# A nanobody against a cysteine-rich VLP domain

A phenylalanine on one helix stands out in this site, with a tyrosine a turn away and, nearby, a loop mixing leucines with charged residues. The target is a cysteine-rich VLP domain-containing protein from Eubacteriales, possibly one domain of a longer chain.

Target sequence: MTKPICKRCLLRELDGTYFQSIYEYIQNLPEELKADPETYAARLAKCRACDHLVNGMCELCGCFVEVRAAKKKQRCAQSAEIW

Starting nanobody: QVQLQESGGGLVQAGGSLRLSCTVSGRTSSILAMGWFRQAAGKGREFVAAMTWSGLLTYHTDSVKGRFTISKDSAKNTMYLQMNSLKPEDTAVYYCAHGNPFGDIRKPEGVANWGQGTQVTVSS

Modelled complex:
């Protein structure tokens, strides 16, 4: 039996100022600290499928997955084998 | 380097629904945010909604919140704008937009690339 499409469709609606600040933060990470685009996309694909994703955040680390995944030296809070 | 093509516009009666699509191609791995703007006749381009390219974080302008929903099909590099409960004041050319990370995405100056636009006309 297939699961529902998502576990509560965990999009997070932000106010415009907060949306803009997260977007700018990720883009302005120093290049030496920023995951390359392909790594970033791969990490986010794993997080989108993860049971711990709630409202755009990983419940294990308590941070937006888009912010954590953008940092080159970060690993998945559940397991470094995942990413 | 990013190419954008809108579709799905048309004529609809007030209270009706339409879904706009924006097909995105080119260097899509470099995209961080996308959005929709609209332009009514004789007016400037007005922000409607934005999302991060992952599709997990969104923002909708107040006048459309609850009626319009931005989303993405991750398998197809296609962004959508689902428009419900349409009103005559929603009549405009709708543009998909690729956000410029160094500007305010809520403003036209914060857009790096635009699509060519698709007309939405809502009759009473």
């Amino acid at each position: 039996m297939t699961k529902p499409i998502c576990k509560r469709c965990l999009l997070r609606e932000l106010d415009g100022t907060y949306f803009q600040s997260i977007y700018e933060y990720i883009q302005n990470l120093p290049e030496e600290l920023k995951a390359d685009p392909e790594t970033y996309a791969a990490r986010l694909a794993k997080c989108r499928a993860c049971d711990h994703l709630v409202n755009g955040m990983c419940e294990l680390c308590g941070c937006f997955v888009e912010v954590r995944a953008a940092k080159k030296k970060q690993r998945c809070a559940q397991s470094a084998e995942i990413w | 380097q990013v190419q954008l093509q809108e579709s799905g516009g048309g004529l609809v009666q007030a209270g009706g629904s339409l879904r706009l699509s924006c097909t995105v191609s080119g260097r899509t791995s470099s995209i961080l945010a996308m959005g929709w703007f609209r332009q009514a006749a004789g007016k400037g381009r007005e922000f409607v909604a934005a999302m991060t390219w992952s599709g997990l974080l969104t923002y909708h302008t107040d006048s459309v919140k609850g009626r319009f929903t931005i989303s993405k099909d991750s398998a197809k590099n296609t962004m959508y704008l689902q428009m419900n409960s349409l009103k005559p004041e929603d009549t405009a050319v709708y543009y998909c937009a690729h956000g410029n990370p160094f500007g305010d995405i809520r403003k036209p100056e914060g857009v790096a690339n635009w699509g060519q636009g698709t007309q939405v006309t809502v009759s009473s």

Every structure here is a model, and every effect on binding is predicted from those models, not measured. Numbering runs sequentially along each chain and follows no antibody scheme. Edits are always to the nanobody, and each variant is compared with the parent, the best design so far.

## CDR3 and the helix carrying F19 and Y23

The first edit is P101->N, in CDR3, where the proline rests against the target's Q27. Computed binding goes down sharply. The variant has no reliable placement on the target, so its contacts cannot be read. Proline stiffens a loop, which may matter in this particular parent, but the cause is uncertain.

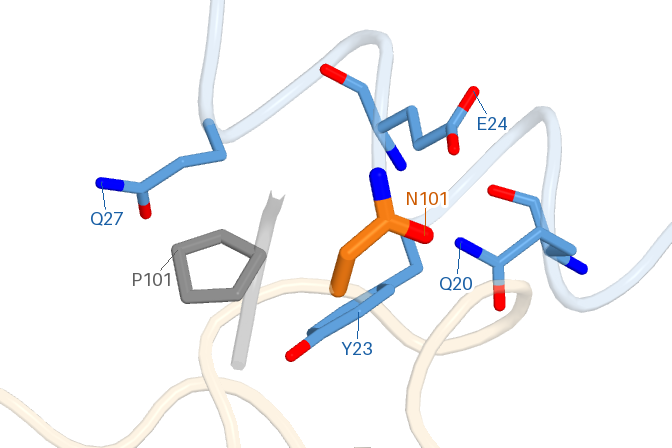
P101->N overlaid on the parent's pose near target Q20, Y23 and Q27, with the old side chain gray, the new one orange and target residues blue. In every panel, a dashed line is a polar contact in that particular model; the text follows the consensus of the predictions, so the two can differ.

The next variant combines N100->S, P101->A, F102->I and R106->N. In the parent, N100 makes a backbone hydrogen bond to the target's Y23, P101 meets Q27, F102 grazes N28 and R106 lies against G16. The result is a poorer predicted binder, with no dependable pose. Four changes could reshape CDR3, and none can be blamed individually.

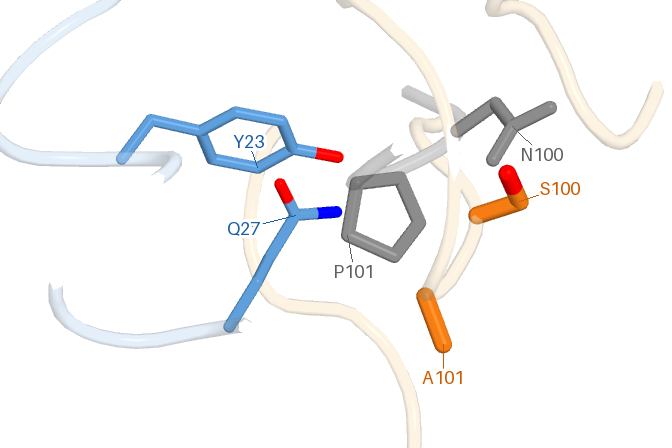
N100->S and P101->A beside target Y23 and Q27.

Y59->D changes a CDR2 tyrosine whose ring covers the target's D15, G16 and F19. This edit is predicted to diminish binding greatly, and the model does not settle on a complex. Aspartate probably fails to replace the broad ring surface, and it also brings a negative charge close to the target's D15.

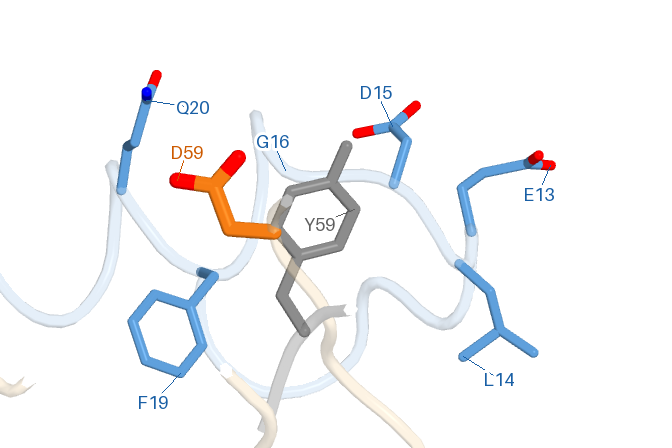
Y59->D with target D15, G16 and F19.

S29->D, N100->D, D104->S and K107->R arrive together. S29, in CDR1, touches the target's P37, and N100 has its backbone bond to Y23. D104 only brushes Q20, while K107 has no consistent partner. The variant comes out behind in the prediction, and its placement is uncertain. An aspartate near the target's E38 might be repelled, though that edit is not tested alone.

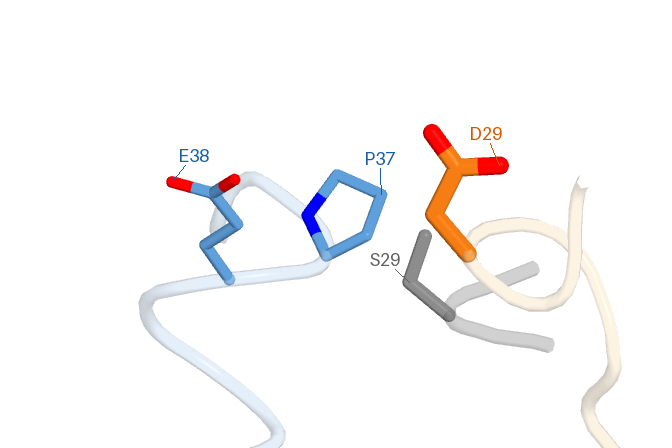
S29->D next to target P37 and E38.

Another variant carries L32->S, F102->L, G103->S and R106->I. The CDR1 leucine nestles against the target's Y23, I26 and Q27. In CDR3, F102 skims N28, G103 has a backbone hydrogen bond to Q20, and R106 contacts G16. This is expected to be a much weaker binder, and no trustworthy pose emerges. Lost hydrophobic contact at 32 and lost glycine flexibility at 103 are both plausible causes.

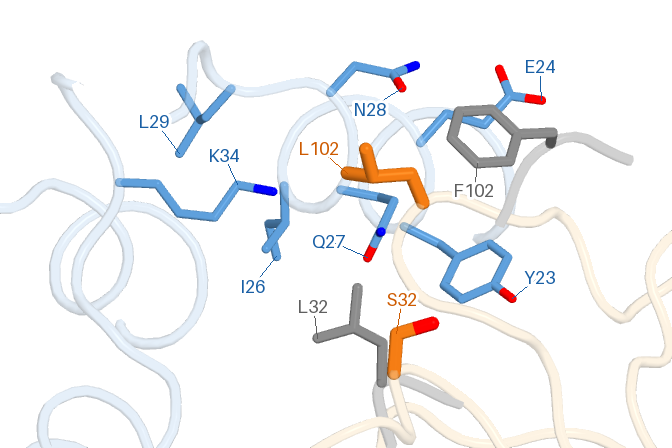
L32->S and F102->L placed on the parent's pose, near target Y23, I26, Q27 and N28.

## CDR1, CDR2 and the surface around E66

The edits L32->E, S54->D, L56->Y and Y59->S span two loops. L32 sits against the target's Y23, I26 and Q27, and S54 hydrogen-bonds to E66 and, through backbone, to R48. L56 touches R48 and L53 while pairing its backbone with that of R12, and Y59 covers D15, G16 and F19. Computed binding falls steeply, leaving no clear docking arrangement. The variant removes a ring, puts charge on a hydrophobic patch and sets one acid beside another, any of which could be costly.

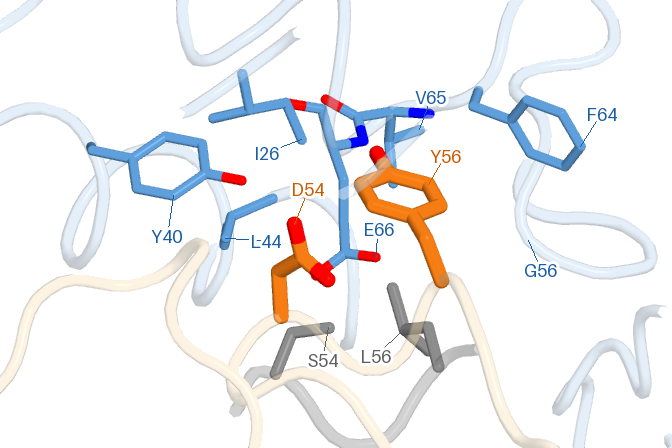
L56->Y and S54->D superposed on the parent's pose, with target L44, G56, V65 and E66.

Next come S29->V, L56->I, L57->P and F102->L. S29 contacts the target's P37, L56 meets R48, L53 and the R12 backbone, and F102 is just within reach of N28. L57 is surrounded by the target's R12, L14, I22, F64 and E66. The combination is predicted to diminish binding and cannot be placed with confidence. Proline at 57 is a suspect, since it would give up leucine's reach and could distort the backbone pairing on either side.

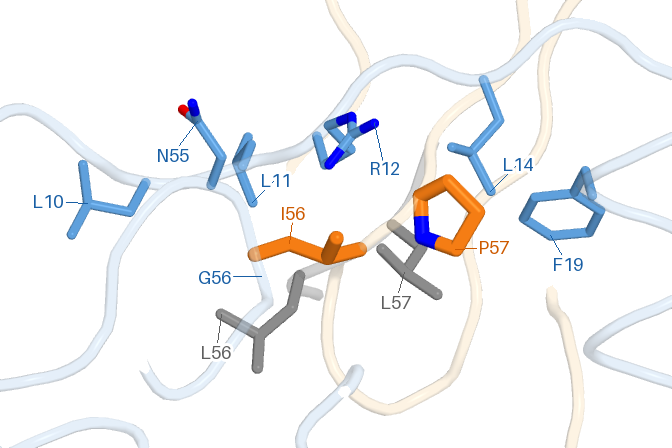
L57->P and L56->I set on the parent's pose, near target L11, R12, L14 and F19.

S29->R, L32->Y, A33->P and N100->G mostly concern residues around the target's Y23. L32 and A33 both touch that tyrosine, with L32 also reaching I26 and Q27, and N100 bonds to it through backbone. S29 lies by P37. The variant comes out far behind in the prediction, without a credible pose. A bulky ring followed by a proline may crowd or bend CDR1, but the four effects cannot be separated.

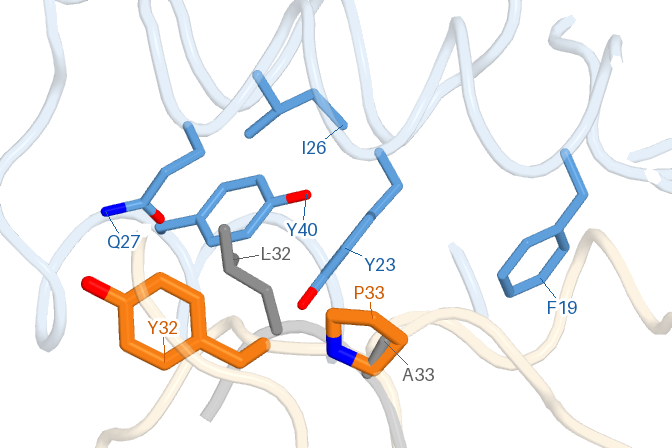
L32->Y and A33->P overlaid on the parent's pose, facing target Y23, I26 and Q27.

S54->D is now tried alone. The serine hydrogen-bonds to the target's E66 and has a backbone bond to R48. Computed binding goes down by a wide margin, and the complex is left unresolved. The likely reason is that a serine hydroxyl can donate a hydrogen bond to glutamate, whereas aspartate repels it. The nearby positive charge of the target's R48 apparently does not compensate.

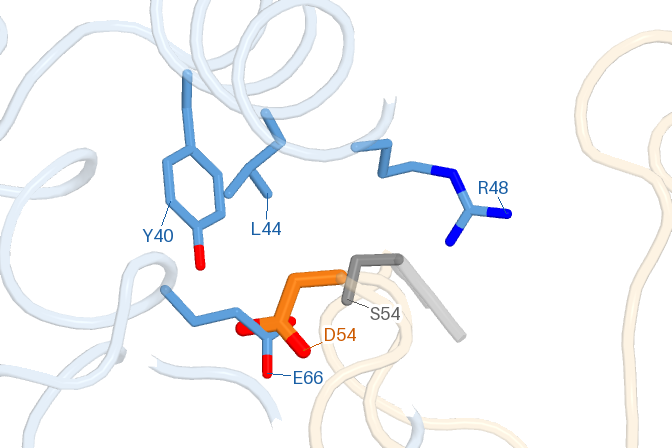
S54->D on the parent's pose, with target R48 and E66.

## The L11 to L14 loop and the neighboring helix

This variant joins S30->Y, L56->I, T58->Y and P101->N. S30 has no regular contact with the target, and L56 touches R48 and L53 and pairs with the R12 backbone. T58 makes backbone-to-backbone bonds with R12 and L14 and a hydrogen bond to E13, while P101 rests on Q27. Together the edits are predicted to boost binding greatly, and all four pass into the new parent.

Y30 now reaches the target's P37. I56 keeps the old contacts and adds L11, G56 and V65. Y58 preserves both backbone bonds, lies along L11, R12 and E13, and hydrogen-bonds to R8. N101 makes backbone hydrogen bonds to Y23 and Q27. Elsewhere, the nanobody's framework K72 gains a backbone bond to R48, while L32 loses Q27, H60 loses its backbone bond to E13, and K65 loses its salt bridge to E13.

Wider hydrophobic contact around an intact backbone pairing may explain the gain, but no single edit can take the credit. P101->N lowered computed binding on its own, and L56->I appeared in a losing set, so either their effects depend on context or the other edits outweigh them.

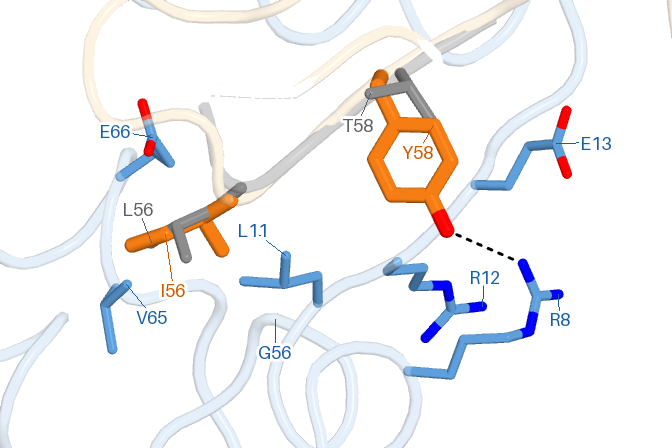
L56->I and T58->Y among target R8, L11, R12, E13 and V65.

On this parent, L32->T, Y59->G, G99->S and I105->V are made together. L32 now contacts the target's Y23, I26 and Y40, Y59 covers D15, G16 and F19, and G99 grazes Y23. I105 leans on F19 and Y23 and has a backbone bond to Q20. The variant is a far poorer predicted binder and yields no convincing pose. Three of the edits shrink side chains that cover the helix, probably leaving its aromatic residues poorly enclosed.

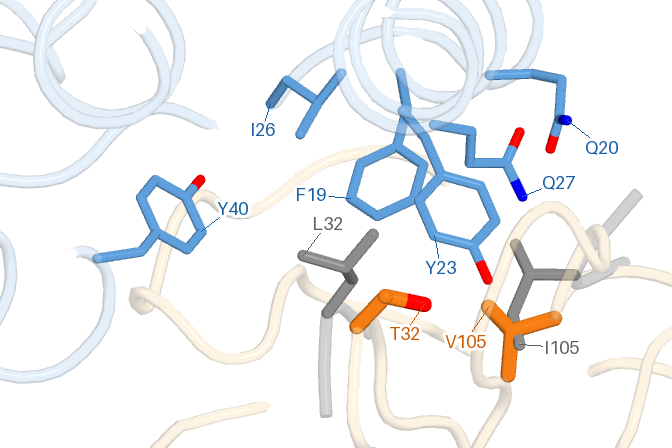
L32->T and I105->V superposed on the parent's pose, beside target F19, Y23, I26 and Y40.

R106->K swaps one positive side chain for another where CDR3 lies against the target's G16. Computed binding drops heavily. The lysine makes only glancing contact with G16 and Q20. Arginine's flat end may fit better over glycine, but so small a contact change does not account for the size of the loss.

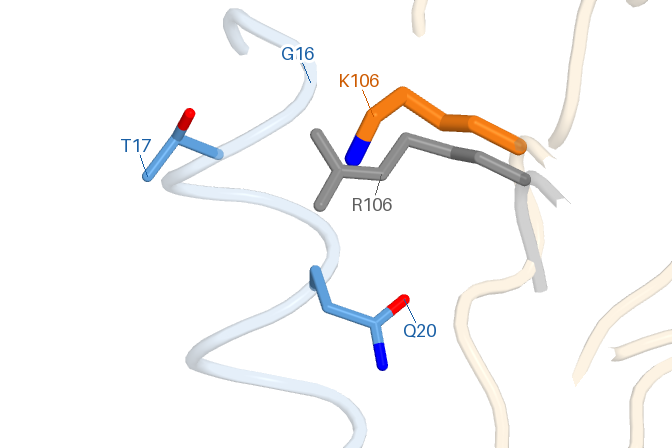
R106->K near target G16, T17 and Q20.

I56->N replaces the isoleucine that sits among the target's L11, R48, L53, G56 and V65 and pairs with the R12 backbone. The variant is expected to be a much weaker binder, and the model finds no firm position for it. Asparagine is similar in size but polar, which suggests that this largely hydrophobic pocket needs a nonpolar occupant.

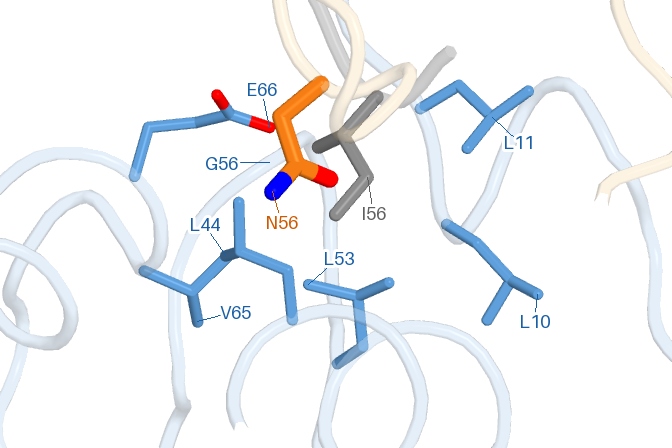
I56->N laid over the parent's pose, with target L11, L53, G56 and V65.

Y59->F removes just the hydroxyl from the ring covering the target's D15, G16 and F19. Computed binding goes up, and F59 is carried into the parent. The ring keeps G16 and F19 but no longer touches D15, and the nanobody's A50 loses its contact with F19. Fewer contacts do not by themselves explain a gain. Taken with the aspartate result, this suggests that the ring is what matters and the hydroxyl is dispensable.

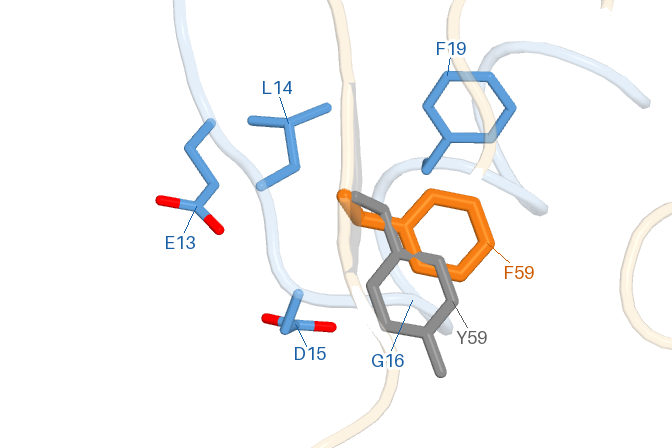
Y59->F alongside target D15, G16 and F19.

G55->E, L57->I, Y58->R and F59->Y all fall in CDR2. G55 brushes the target's L11 and R48, and L57 fits among L14, F19, I22, F64 and E66. Y58 lines L11, R12 and E13, with backbone bonds to R12 and L14, and F59 covers G16 and F19. The set comes out well behind in the prediction, with no reliable complex. It undoes the preceding edit, and it may also strain the turn at 55, alter the fit at 57 or place a positive charge too near the target's arginines.

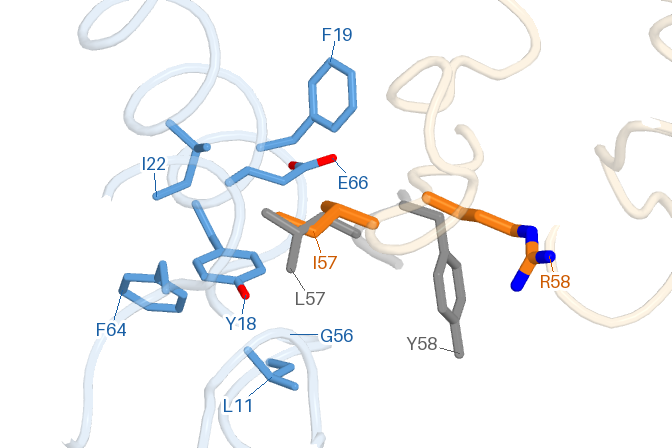
L57->I and Y58->R with target L11, F19, I22 and F64.

## CDR1 beside E38

R27->S changes a CDR1 arginine that only just reaches the target's E38. This is a poorer predicted binder, so the arginine stays. The serine makes no lasting contact with the target. A loose attraction between opposite charges may have been lost, though the contact is too faint to be sure.

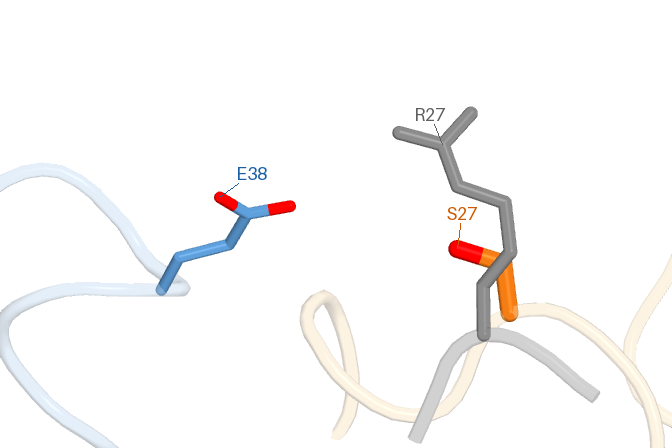
R27->S near target E38.

## What the target favors

The best design overall is the Y59->F variant, which also carries S30->Y, L56->I, T58->Y and P101->N. It is a far better predicted binder than the starting nanobody, and its modelled interface is moderately confident.

Final design: QVQLQESGGGLVQAGGSLRLSCTVSGRTSYILAMGWFRQAAGKGREFVAAMTWSGILYFHTDSVKGRFTISKDSAKNTMYLQMNSLKPEDTAVYYCAHGNNFGDIRKPEGVANWGQGTQVTVSS

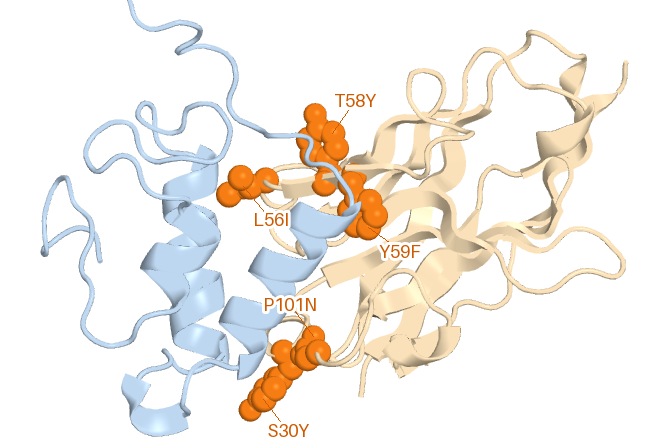
The whole final complex, with the target pale blue, the nanobody pale orange and side chains that differ from the start as orange spheres.

The predictions favor an interface built around CDR2. Single edits support a small hydrogen-bond donor at 54 facing the target's E66, a nonpolar side chain at 56 beside L11, L53 and V65, and an aromatic ring at 59 over G16 and F19, with phenylalanine preferred. They also favor arginine over lysine at 106 and over serine at 27, for less clear reasons.

Other preferences rest on modelled contacts and combined edits. The nanobody's L57 fills the hydrophobic patch around the target's L14, I22 and F64, while the backbone at 56 and 58 pairs with R12 and L14. L32, A33 and I105 enclose the target's Y23, and CDR3 adds backbone bonds to Q20, Y23 and Q27. Y30, I56, Y58 and N101 are supported as a set.

The predictions argue against aspartate at 54 or 59 and asparagine at 56. More tentatively, they disfavor shrinking the side chains that cover the target's F19 and Y23, or introducing proline at nanobody positions 33 or 57.